Q: How does a nanobody grip a mostly helical surface where greasy side chains, which favor burial, lie among charged ones that need water or a partner? The target is an excisionase family DNA binding protein from Pseudonocardiaceae.

Target sequence: MSLEVLNNSIRDDRVEPEDEPCRTDLPRPIVLTVKEACQVLRISRWTLYDLIRARAIETITIGRSRRIPVSSVSKYIERRLAEDLQ

Starting nanobody: QVQLVESGGGLVQTGGSLRLSCAASGRTSSINVMGWFRQAPGKEREFVSSIAVSAGYPFYANSVKGRFTISRDNAKNTVYLQMNSLKAEDTAVYYCAALRLSRGSGGRLEYSVYWGQGTQVTVSS

In silico complex, binder last:
């Protein structure tokens, strides 16, 4: 399965320059782009930004770009599931 | 709406392995995340692991990382938790959970959480 390359034609067409491959041993990214976070949670950007605005998912800035730490996604999932406990 | 049925619990010795299953039925097409929590006697229910369903992206509590593996069979709407190197501290009732995000009336973001009935895991020396 290889559905990774999808040109998103919404407002933001910018394609980041491709980094050189550092080809081995790199751990999985500890932060996600907005697009990646949407793919992980299977939600729209609109929904992701609602969650960010509600402070349900914390984000950081790297350079001029918003990034979503994997830990923030994990904490969101944990919290949502836990809030329905007795 | 959504029903979750766990199976695979039981009694095992320290160092052993078990594989839990959670089958989802009903309106499963919009489930965003499935996962596992556990509750030992006298303790609060705690997060164990979850998987983002569409991407297959796993998350783990630190206490189980490296020992437990979560996976999903998309065709069967079933999530598995492979538990290896079990310790006495892993003794608990394990609950499957599912999270759905949706837009309600007026466009407001809503969420729904579904729980299974739980399956007992007992680890003895």
């Amino acid at each position: 399965m290889s559905l990774e390359v999808l040109n998103n034609s919404i407002r933001d067409d910018r394609v980041e320059p491709e980094d050189e491959p550092c080809r081995t041993d790199l751990p999985r990214p500890i932060v996600l782009t907005v697009k990646e976070a949407c793919q992980v949670l299977r939600i729209s950007r609109w929904t992701l930004y609602d969650l960010i605005r509600a402070r349900a998912i914390e984000t950081i800035t790297i350079g001029r770009s918003r990034r979503i730490p994997v830990s923030s996604v994990s904490k969101y999932i944990e919290r949502r599931l836990a809030e329905d406990l007795q | 709406q959504v029903q979750l049925v766990e199976s695979g619990g039981g009694l095992v010795q320290t160092g052993g392995s078990l594989r839990l299953s959670c089958a989802a039925s009903g309106r499963t097409s919009s489930i965003n995340v499935m996962g596992w929590f556990r509750q030992a006697p006298g303790k609060e229910r705690e997060f164990v692991s979850s998987i983002a369903v569409s991407a297959g992206y796993p998350f783990y509590a630190n206490s189980v990382k490296g020992r437990f593996t979560i996976s999903r069979d998309n065709a069967k709407n079933t999530v598995y938790l492979q538990m290896n190197s079990l310790k006495a501290e892993d003794t608990a009732v394990y609950y499957c959970a599912a999270l759905r995000l949706s837009r309600g009336s007026g466009g407001r973001l809503e969420y729904s959480v579904y729980w299974g009935q739980g399956t007992q895991v007992t680890v003895s020396s």

A: It has to match both shape and polarity. All structures and binding effects discussed here are computed predictions, not measurements. Numbering runs sequentially along each chain, with no antibody scheme, and every change is to the binder.

Q: Tyr111 in CDR3 rests against target Arg80. What does Tyr111 to His do to complex formation?

A: It is predicted to favor it, so this mutant becomes the current lead. His111 keeps the Arg80 contact, and binder Leu99 gains one with target Leu81. The smaller ring may let the loop settle closer.

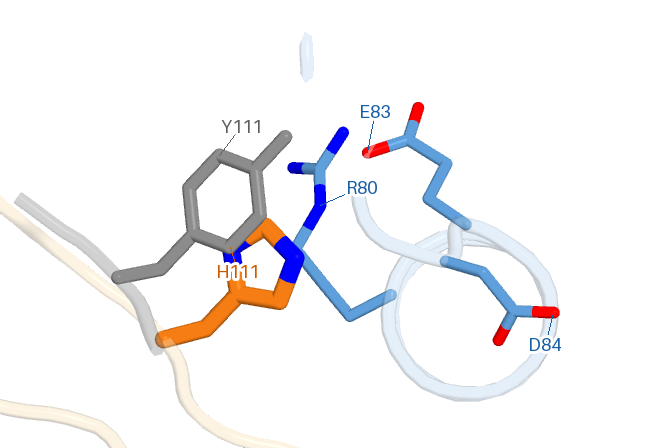
Tyr111 to His beside target Arg80, Glu83 and Asp84, with the old side chain gray, the new one orange and target residues blue. The close-ups each come from a single predicted structure, whose polar contacts are dashed; only those that persist from model to model count as bonds in the text.

Q: Phe59 in CDR2 lies across target Val70, Val73, Ser74 and Ile77. True or false: with Phe59 to Leu, the nanobody no longer binds as well as the current lead.

A: True, predicted binding is far weaker, and no reliable pose emerges. Leucine is also hydrophobic, but probably cannot cover this patch as a broad ring does. Phe59 stays.

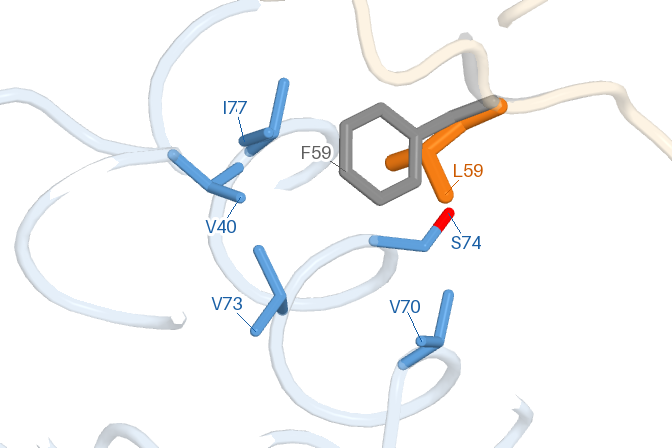
Phe59 to Leu, overlaid on the earlier pose, near target Val70, Val73, Ser74 and Ile77.

Q: Val53 in CDR2 has no steady contact, while Leu109 in CDR3 touches target Thr47 and Leu51. Which way do Val53 to Ile and Leu109 to Pro push binding?

A: Upward, by prediction, and both are kept. Pro109 retains those partners and adds target Asp50, while binder Leu101 gains target Leu41 and Tyr76. Proline may stiffen the loop in a useful shape, though the two changes cannot be separated here.

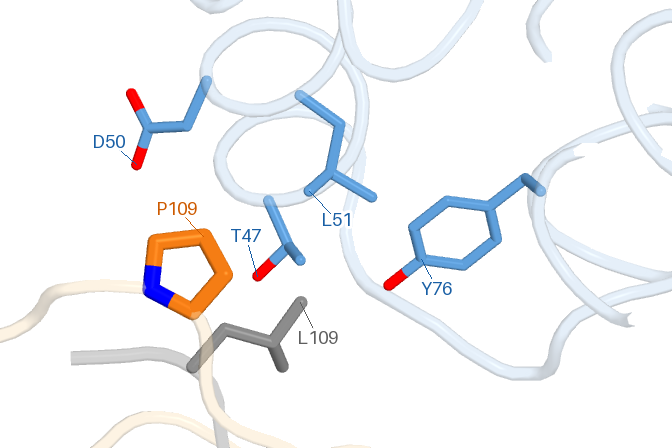
Leu109 to Pro near target Thr47, Asp50, Leu51 and Tyr76.

Q: In CDR2, Ala55 meets target Val40, and Tyr57 meets Val40 and Val70. Gly106 in CDR3 has no steady partner. Are Ala55 to Val, Tyr57 to Met and Gly106 to Ser likely to make the binder stickier?

A: Yes, it is predicted to be stickier, and all three join the current lead. Val55 covers target Gln39 and Val40, Met57 keeps only Val40, and Ser106 stays free. Binder Ser54 trades packing against target Arg42 for hydrogen bonds to the Gln39 and Val40 backbone, suggesting a better seated CDR2.

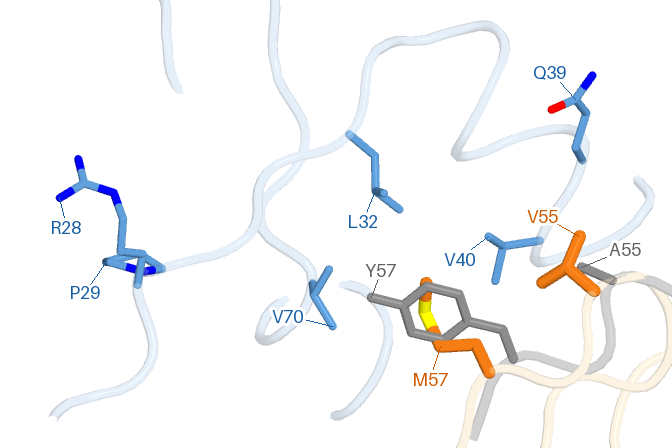
Tyr57 to Met and Ala55 to Val near target Gln39, Val40 and Val70.

Q: Asn32 in CDR1 hydrogen-bonds to the target backbone at Leu41 and Arg42. In CDR3, Leu101 contacts target Leu41, Ile43 and Tyr76, and Gly107 grazes Asp50. How do Asn32 to Ser, Leu101 to Ala and Gly107 to Glu affect complex formation?

A: It is predicted to be strongly disfavored, so none is kept. Ser32 merely touches Leu41 and Arg42, Ala101 reaches only Arg42, and Glu107 has no steady partner. The pose shifts, and despite new hydrogen bonds from binder His111, binder Arg103 loses target Thr47 and Asp50. Shortening two interface side chains may unseat the loops.

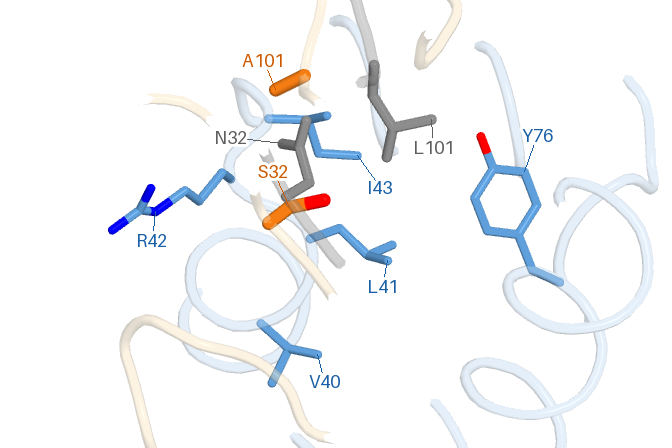
Asn32 to Ser and Leu101 to Ala near target Leu41, Arg42, Ile43 and Tyr76.

Q: Met57 touches target Val40, and Pro109 touches target Thr47, Asp50 and Leu51. True or false: Met57 to Tyr with Pro109 to Asp weakens binding.

A: True, greatly so in the prediction, and the current lead stands. Tyr57 contacts target Val70 instead. Asp109 hydrogen-bonds to Thr47 but loses Leu51 and sits near Asp50, so repulsion between like charges plausibly contributes.

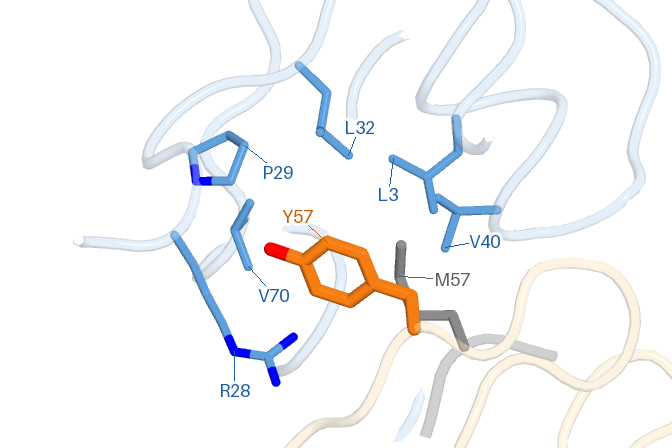
Met57 to Tyr near target Leu32, Val40 and Val70.

Q: Ser54 bonds to the target backbone at Gln39 and Val40, Met57 touches Val40, and Val113 in CDR3 meets target Leu81 and Asp84. Where do Ser54 to Ala, Met57 to Phe and Val113 to Thr push binding?

A: Nowhere much; predicted binding stays put, as does the current lead. Ala54 gives up the hydrogen bonds and touches target Arg42, Phe57 adds target Val70, and Thr113 adds a hydrogen bond to Asp84. Gains and losses may cancel.

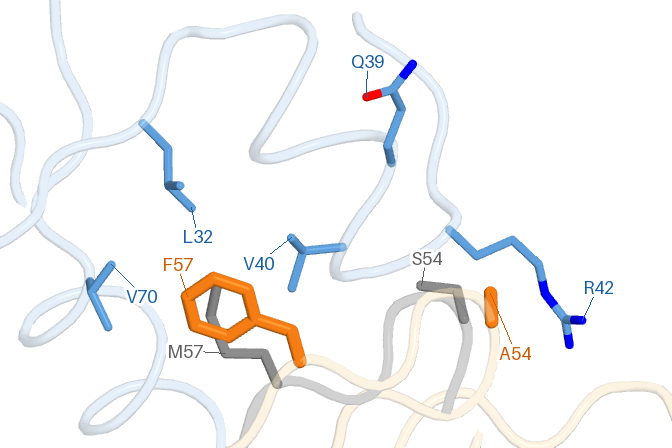
Met57 to Phe and Ser54 to Ala near target Gln39, Val40, Arg42 and Val70.

Q: Val33 in CDR1 sits against target Ile77, and Val113 against target Leu81 and Asp84. Would Val33 to Trp and Val113 to Lys make the binder stickier?

A: No, it is predicted to be far less sticky, and both are dropped. There is no dependable pose to inspect, but tryptophan may be too bulky, and lysine may suit Leu81 poorly.

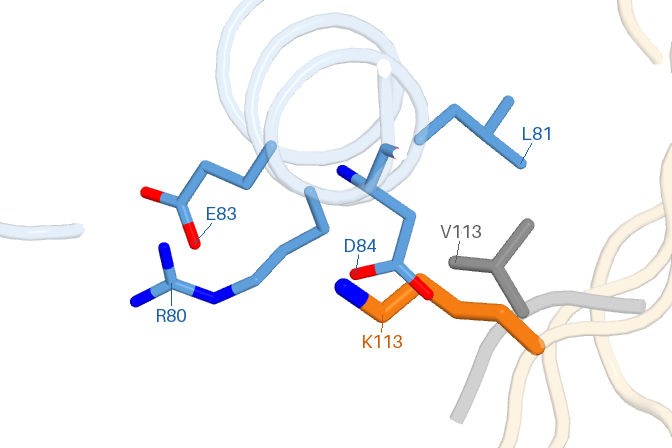
Val113 to Lys, overlaid on the earlier pose, near target Arg80, Leu81 and Asp84.

Q: Asn32 bonds to the target backbone at Leu41 and Arg42. Val55 touches target Gln39 and shares Val40 with Met57. What do Asn32 to Tyr, Val55 to Ile and Met57 to Ile mean for complex formation?

A: It is predicted to be heavily disfavored, with no trustworthy pose, so the current lead holds. Tyrosine probably cannot reproduce asparagine's compact hydrogen bonding, though either isoleucine could also crowd the site.

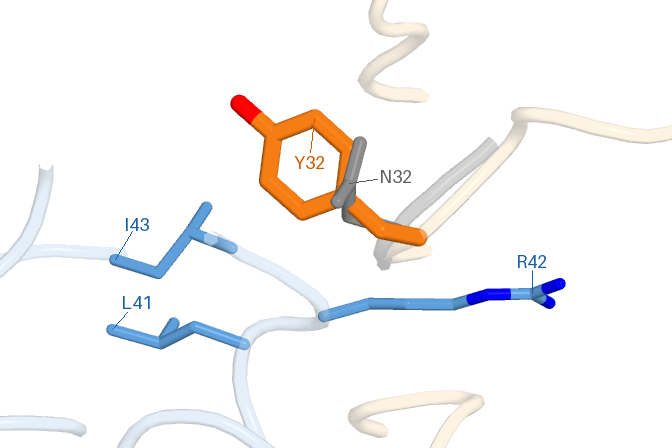
Asn32 to Tyr, overlaid on the earlier pose, near target Leu41, Arg42 and Ile43.

Q: Ala52 in CDR2 touches target Val40, Ser54 bonds to the backbone there and at Gln39, and His111 meets target Arg80. True or false: Ala52 to Val, Ser54 to Thr and His111 to Tyr reduce binding.

A: True, modelled binding falls sharply, and none is retained. No clear pose forms. Added branching may crowd CDR2, and Tyr111 undoes an earlier gain.

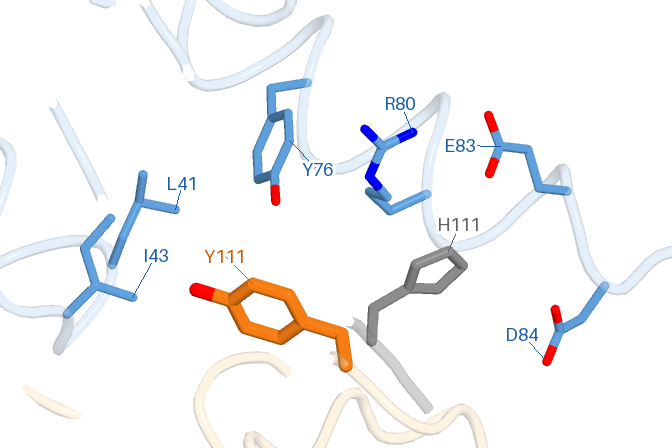
His111 to Tyr, overlaid on the earlier pose, near target Tyr76, Arg80 and Asp84.

Q: Leu101 contacts target Leu41, Ile43 and Tyr76, and Pro109 contacts target Thr47, Asp50 and Leu51. In which direction do Leu101 to Pro and Pro109 to Leu move binding?

A: Steeply downward in the prediction, so the swap is discarded. The pose is uncertain, but proline's value likely depends on location: at 101 it could distort the backbone while removing a long hydrophobic side chain.

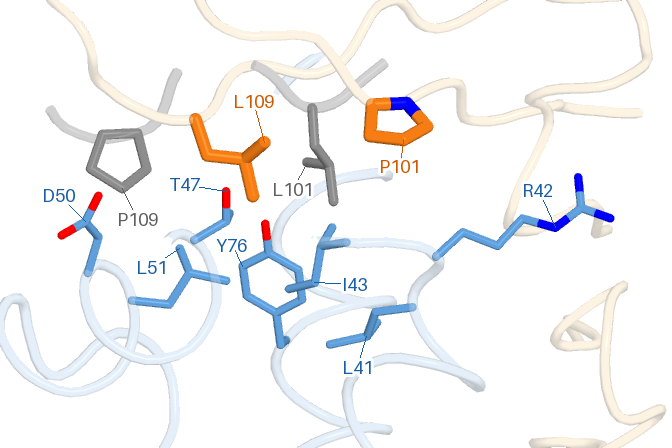
Pro109 to Leu and Leu101 to Pro, overlaid on the earlier pose, near target Leu41, Ile43, Thr47 and Leu51.

Q: Ser29 in CDR1 only brushes target Arg42. Is Ser29 to Gln likely to add stickiness?

A: No, predicted binding is about unchanged, and Ser29 stays. Gln29 hydrogen-bonds to Arg42 through its own backbone, which presumably needs no particular side chain.

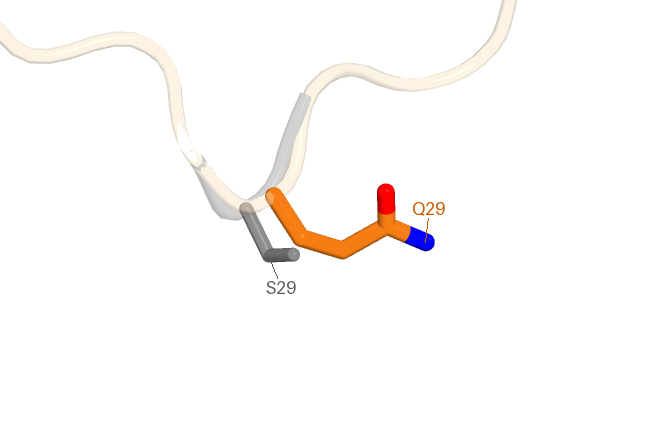
Ser29 to Gln, with no target residue close enough to be drawn.

Q: Arg103 in CDR3 hydrogen-bonds to target Thr47 and forms a salt bridge with target Asp50. How does Arg103 to Gln affect complex formation?

A: It is predicted to be disfavored, so Arg103 remains. Neutral Gln103 keeps the hydrogen bond but loses the salt bridge, which suggests that the charge pairing itself matters.

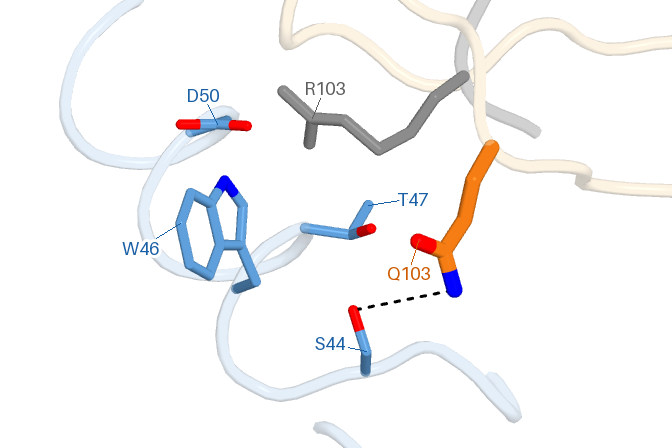
Arg103 to Gln near target Trp46, Thr47 and Asp50.

Q: Binder Ser50 in CDR2 grazes target Ile77, Gly107 grazes target Asp50, and Val113 meets target Leu81 and Asp84. True or false: Ser50 to Phe, Gly107 to Arg and Val113 to Lys weaken binding.

A: True, by a large predicted margin, and all are dropped. Phe50 contacts target Ile77, Glu78 and Leu81, Lys113 adds a bond to the backbone of target Arg80, and Arg107 finds no steady partner. However, the pose shifts: binder Phe59 loses Ile77, and binder Ser54 and Arg103 each lose a hydrogen bond. The new contacts seem to cost better ones.

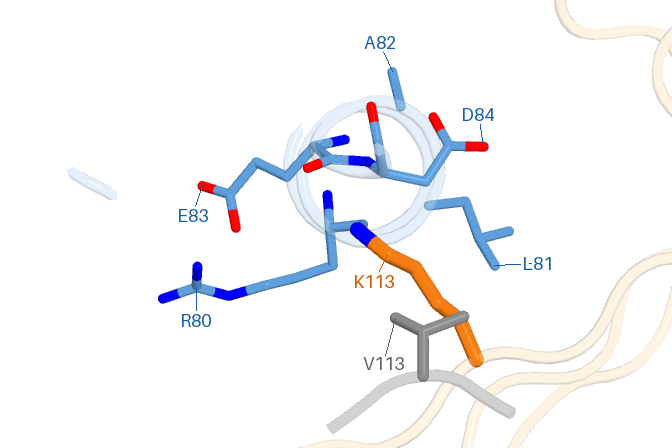
Val113 to Lys near target Arg80, Leu81 and Asp84.

Q: Phe59 covers target Val70, Val73, Ser74 and Ile77. In CDR3, Ala98 skims target Leu81, and Leu99 touches target Arg80 and Leu81. Which way do Phe59 to Tyr, Ala98 to Asp and Leu99 to Phe send binding?

A: Far downward, as modelled, with no credible pose, so the current lead is unchanged. Burying a hydroxyl or a charge against hydrophobic residues may be costly, as may extra bulk at 99.

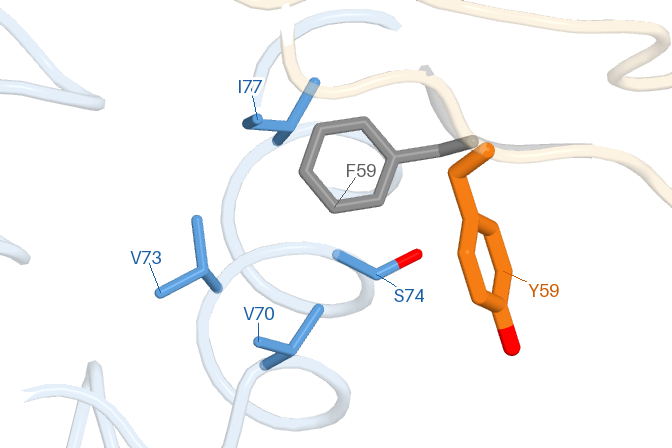
Phe59 to Tyr, overlaid on the earlier pose, near target Val70, Val73, Ser74 and Ile77.

Q: Ala52 touches target Val40, and Ala97 in CDR3 just reaches target Leu81. Do Ala52 to Leu and Ala97 to Met make the binder stickier?

A: No, it is expected to be much less sticky, and both alanines stay. No convincing pose appears. One or both positions may lack room for a larger side chain.

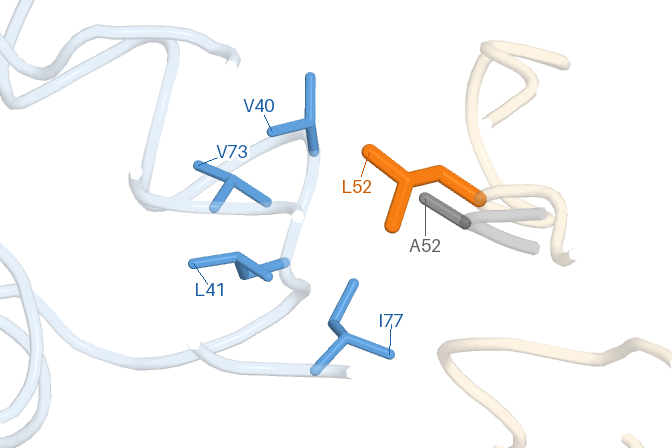
Ala52 to Leu near target Val40, Leu41, Val73 and Ile77.

Q: Val55 meets target Gln39 and Val40, Pro109 meets target Thr47, Asp50 and Leu51, and His111 meets target Arg80. What happens to complex formation with Val55 to Ala, Pro109 to Leu and His111 to Tyr?

A: It is predicted to be strongly disfavored, so the current lead stands. Ala55 loses Gln39 and Leu109 loses Asp50, while Tyr111 keeps Arg80. Binder Ser54 loses both backbone bonds, and binder Leu99 loses target Leu81. These positions appear to help place their neighbors.

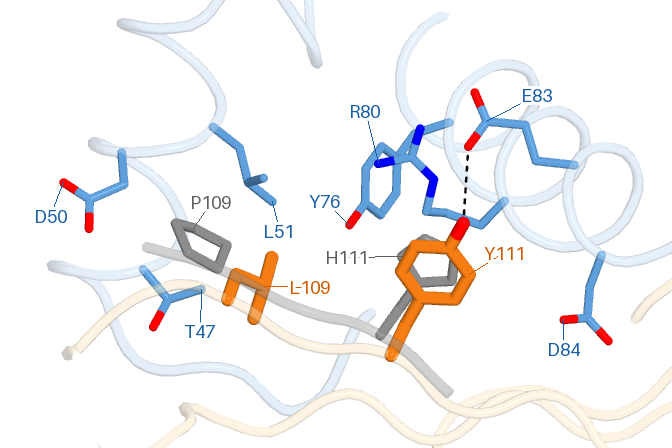
Pro109 to Leu and His111 to Tyr near target Thr47, Asp50, Leu51 and Arg80.

Q: Ser50 brushes target Ile77, Phe59 covers the target patch from Val70 to Ile77, and His111 touches target Arg80. True or false: Ser50 to Gly, Phe59 to Ile and His111 to Phe impair binding.

A: True, predicted binding is far poorer, and none carries forward. The pose is unresolved. Losing the ring at 59 is a plausible cause, given the leucine result, but the other changes may contribute.

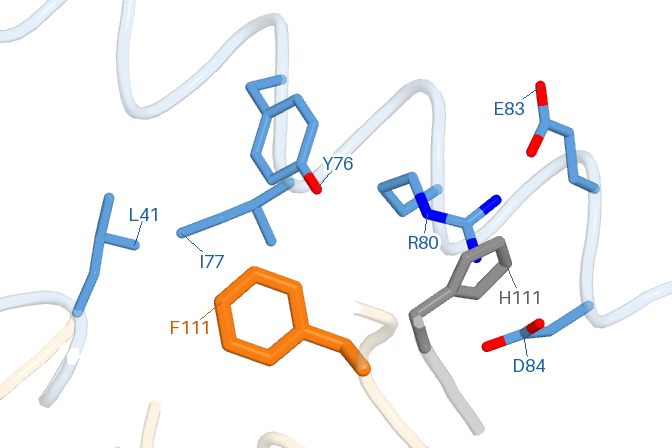
His111 to Phe near target Tyr76, Arg80 and Asp84.

Q: Ser54 bonds to the target backbone at Gln39 and Val40, while Gly104 and Glu110 in CDR3 have no steady contacts. In which direction do Ser54 to Ala, Gly104 to Asp and Glu110 to Ser push binding?

A: Upward, by prediction, making this the current lead. Ala54 exchanges its hydrogen bonds for contact with target Arg42, and neither Asp104 nor Ser110 engages the target steadily. The contacts do not explain the gain.

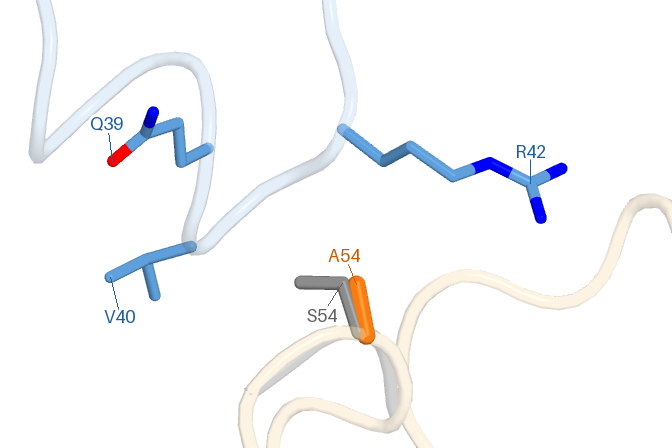
Ser54 to Ala near target Gln39, Val40 and Arg42.

Q: Which design comes out best overall?

A: That last mutant, predicted to bind far better than the start, with a confidently modelled interface. It carries Ile53, Ala54, Val55, Met57, Asp104, Ser106, Pro109, Ser110 and His111.

Final sequence: QVQLVESGGGLVQTGGSLRLSCAASGRTSSINVMGWFRQAPGKEREFVSSIAIAVGMPFYANSVKGRFTISRDNAKNTVYLQMNSLKAEDTAVYYCAALRLSRDSSGRPSHSVYWGQGTQVTVSS

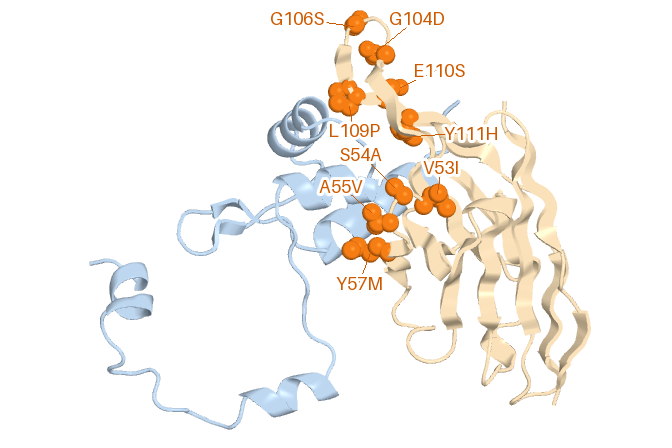
The whole final complex, with the target pale blue, the binder pale orange and side chains that differ from the start as orange spheres.

Q: So what does this target want from a binder?

A: The predictions favor closely fitted hydrophobic packing. That means phenylalanine at 59 over target Val70, Val73 and Ile77, leucine at 101 against target Leu41, Ile43 and Tyr76, and Leu99 and Val113 against target Leu81. Framework Phe37 and Phe47 add contacts with target Leu81 and Glu78.

For polar partners, they favor a positive charge at 103 facing target Asp50, and histidine over tyrosine at 111. Evidence from combined changes also supports Asn32 against the target backbone, Val55, Pro109, and small side chains at 33, 50, 52, 97 and 98. The hydrogen bonds from position 54 appear dispensable.

They argue against replacing the ring at 59 with an aliphatic chain or neutralizing 103 and, less certainly, against placing an acid beside target Asp50 or forcing bulk into those small positions.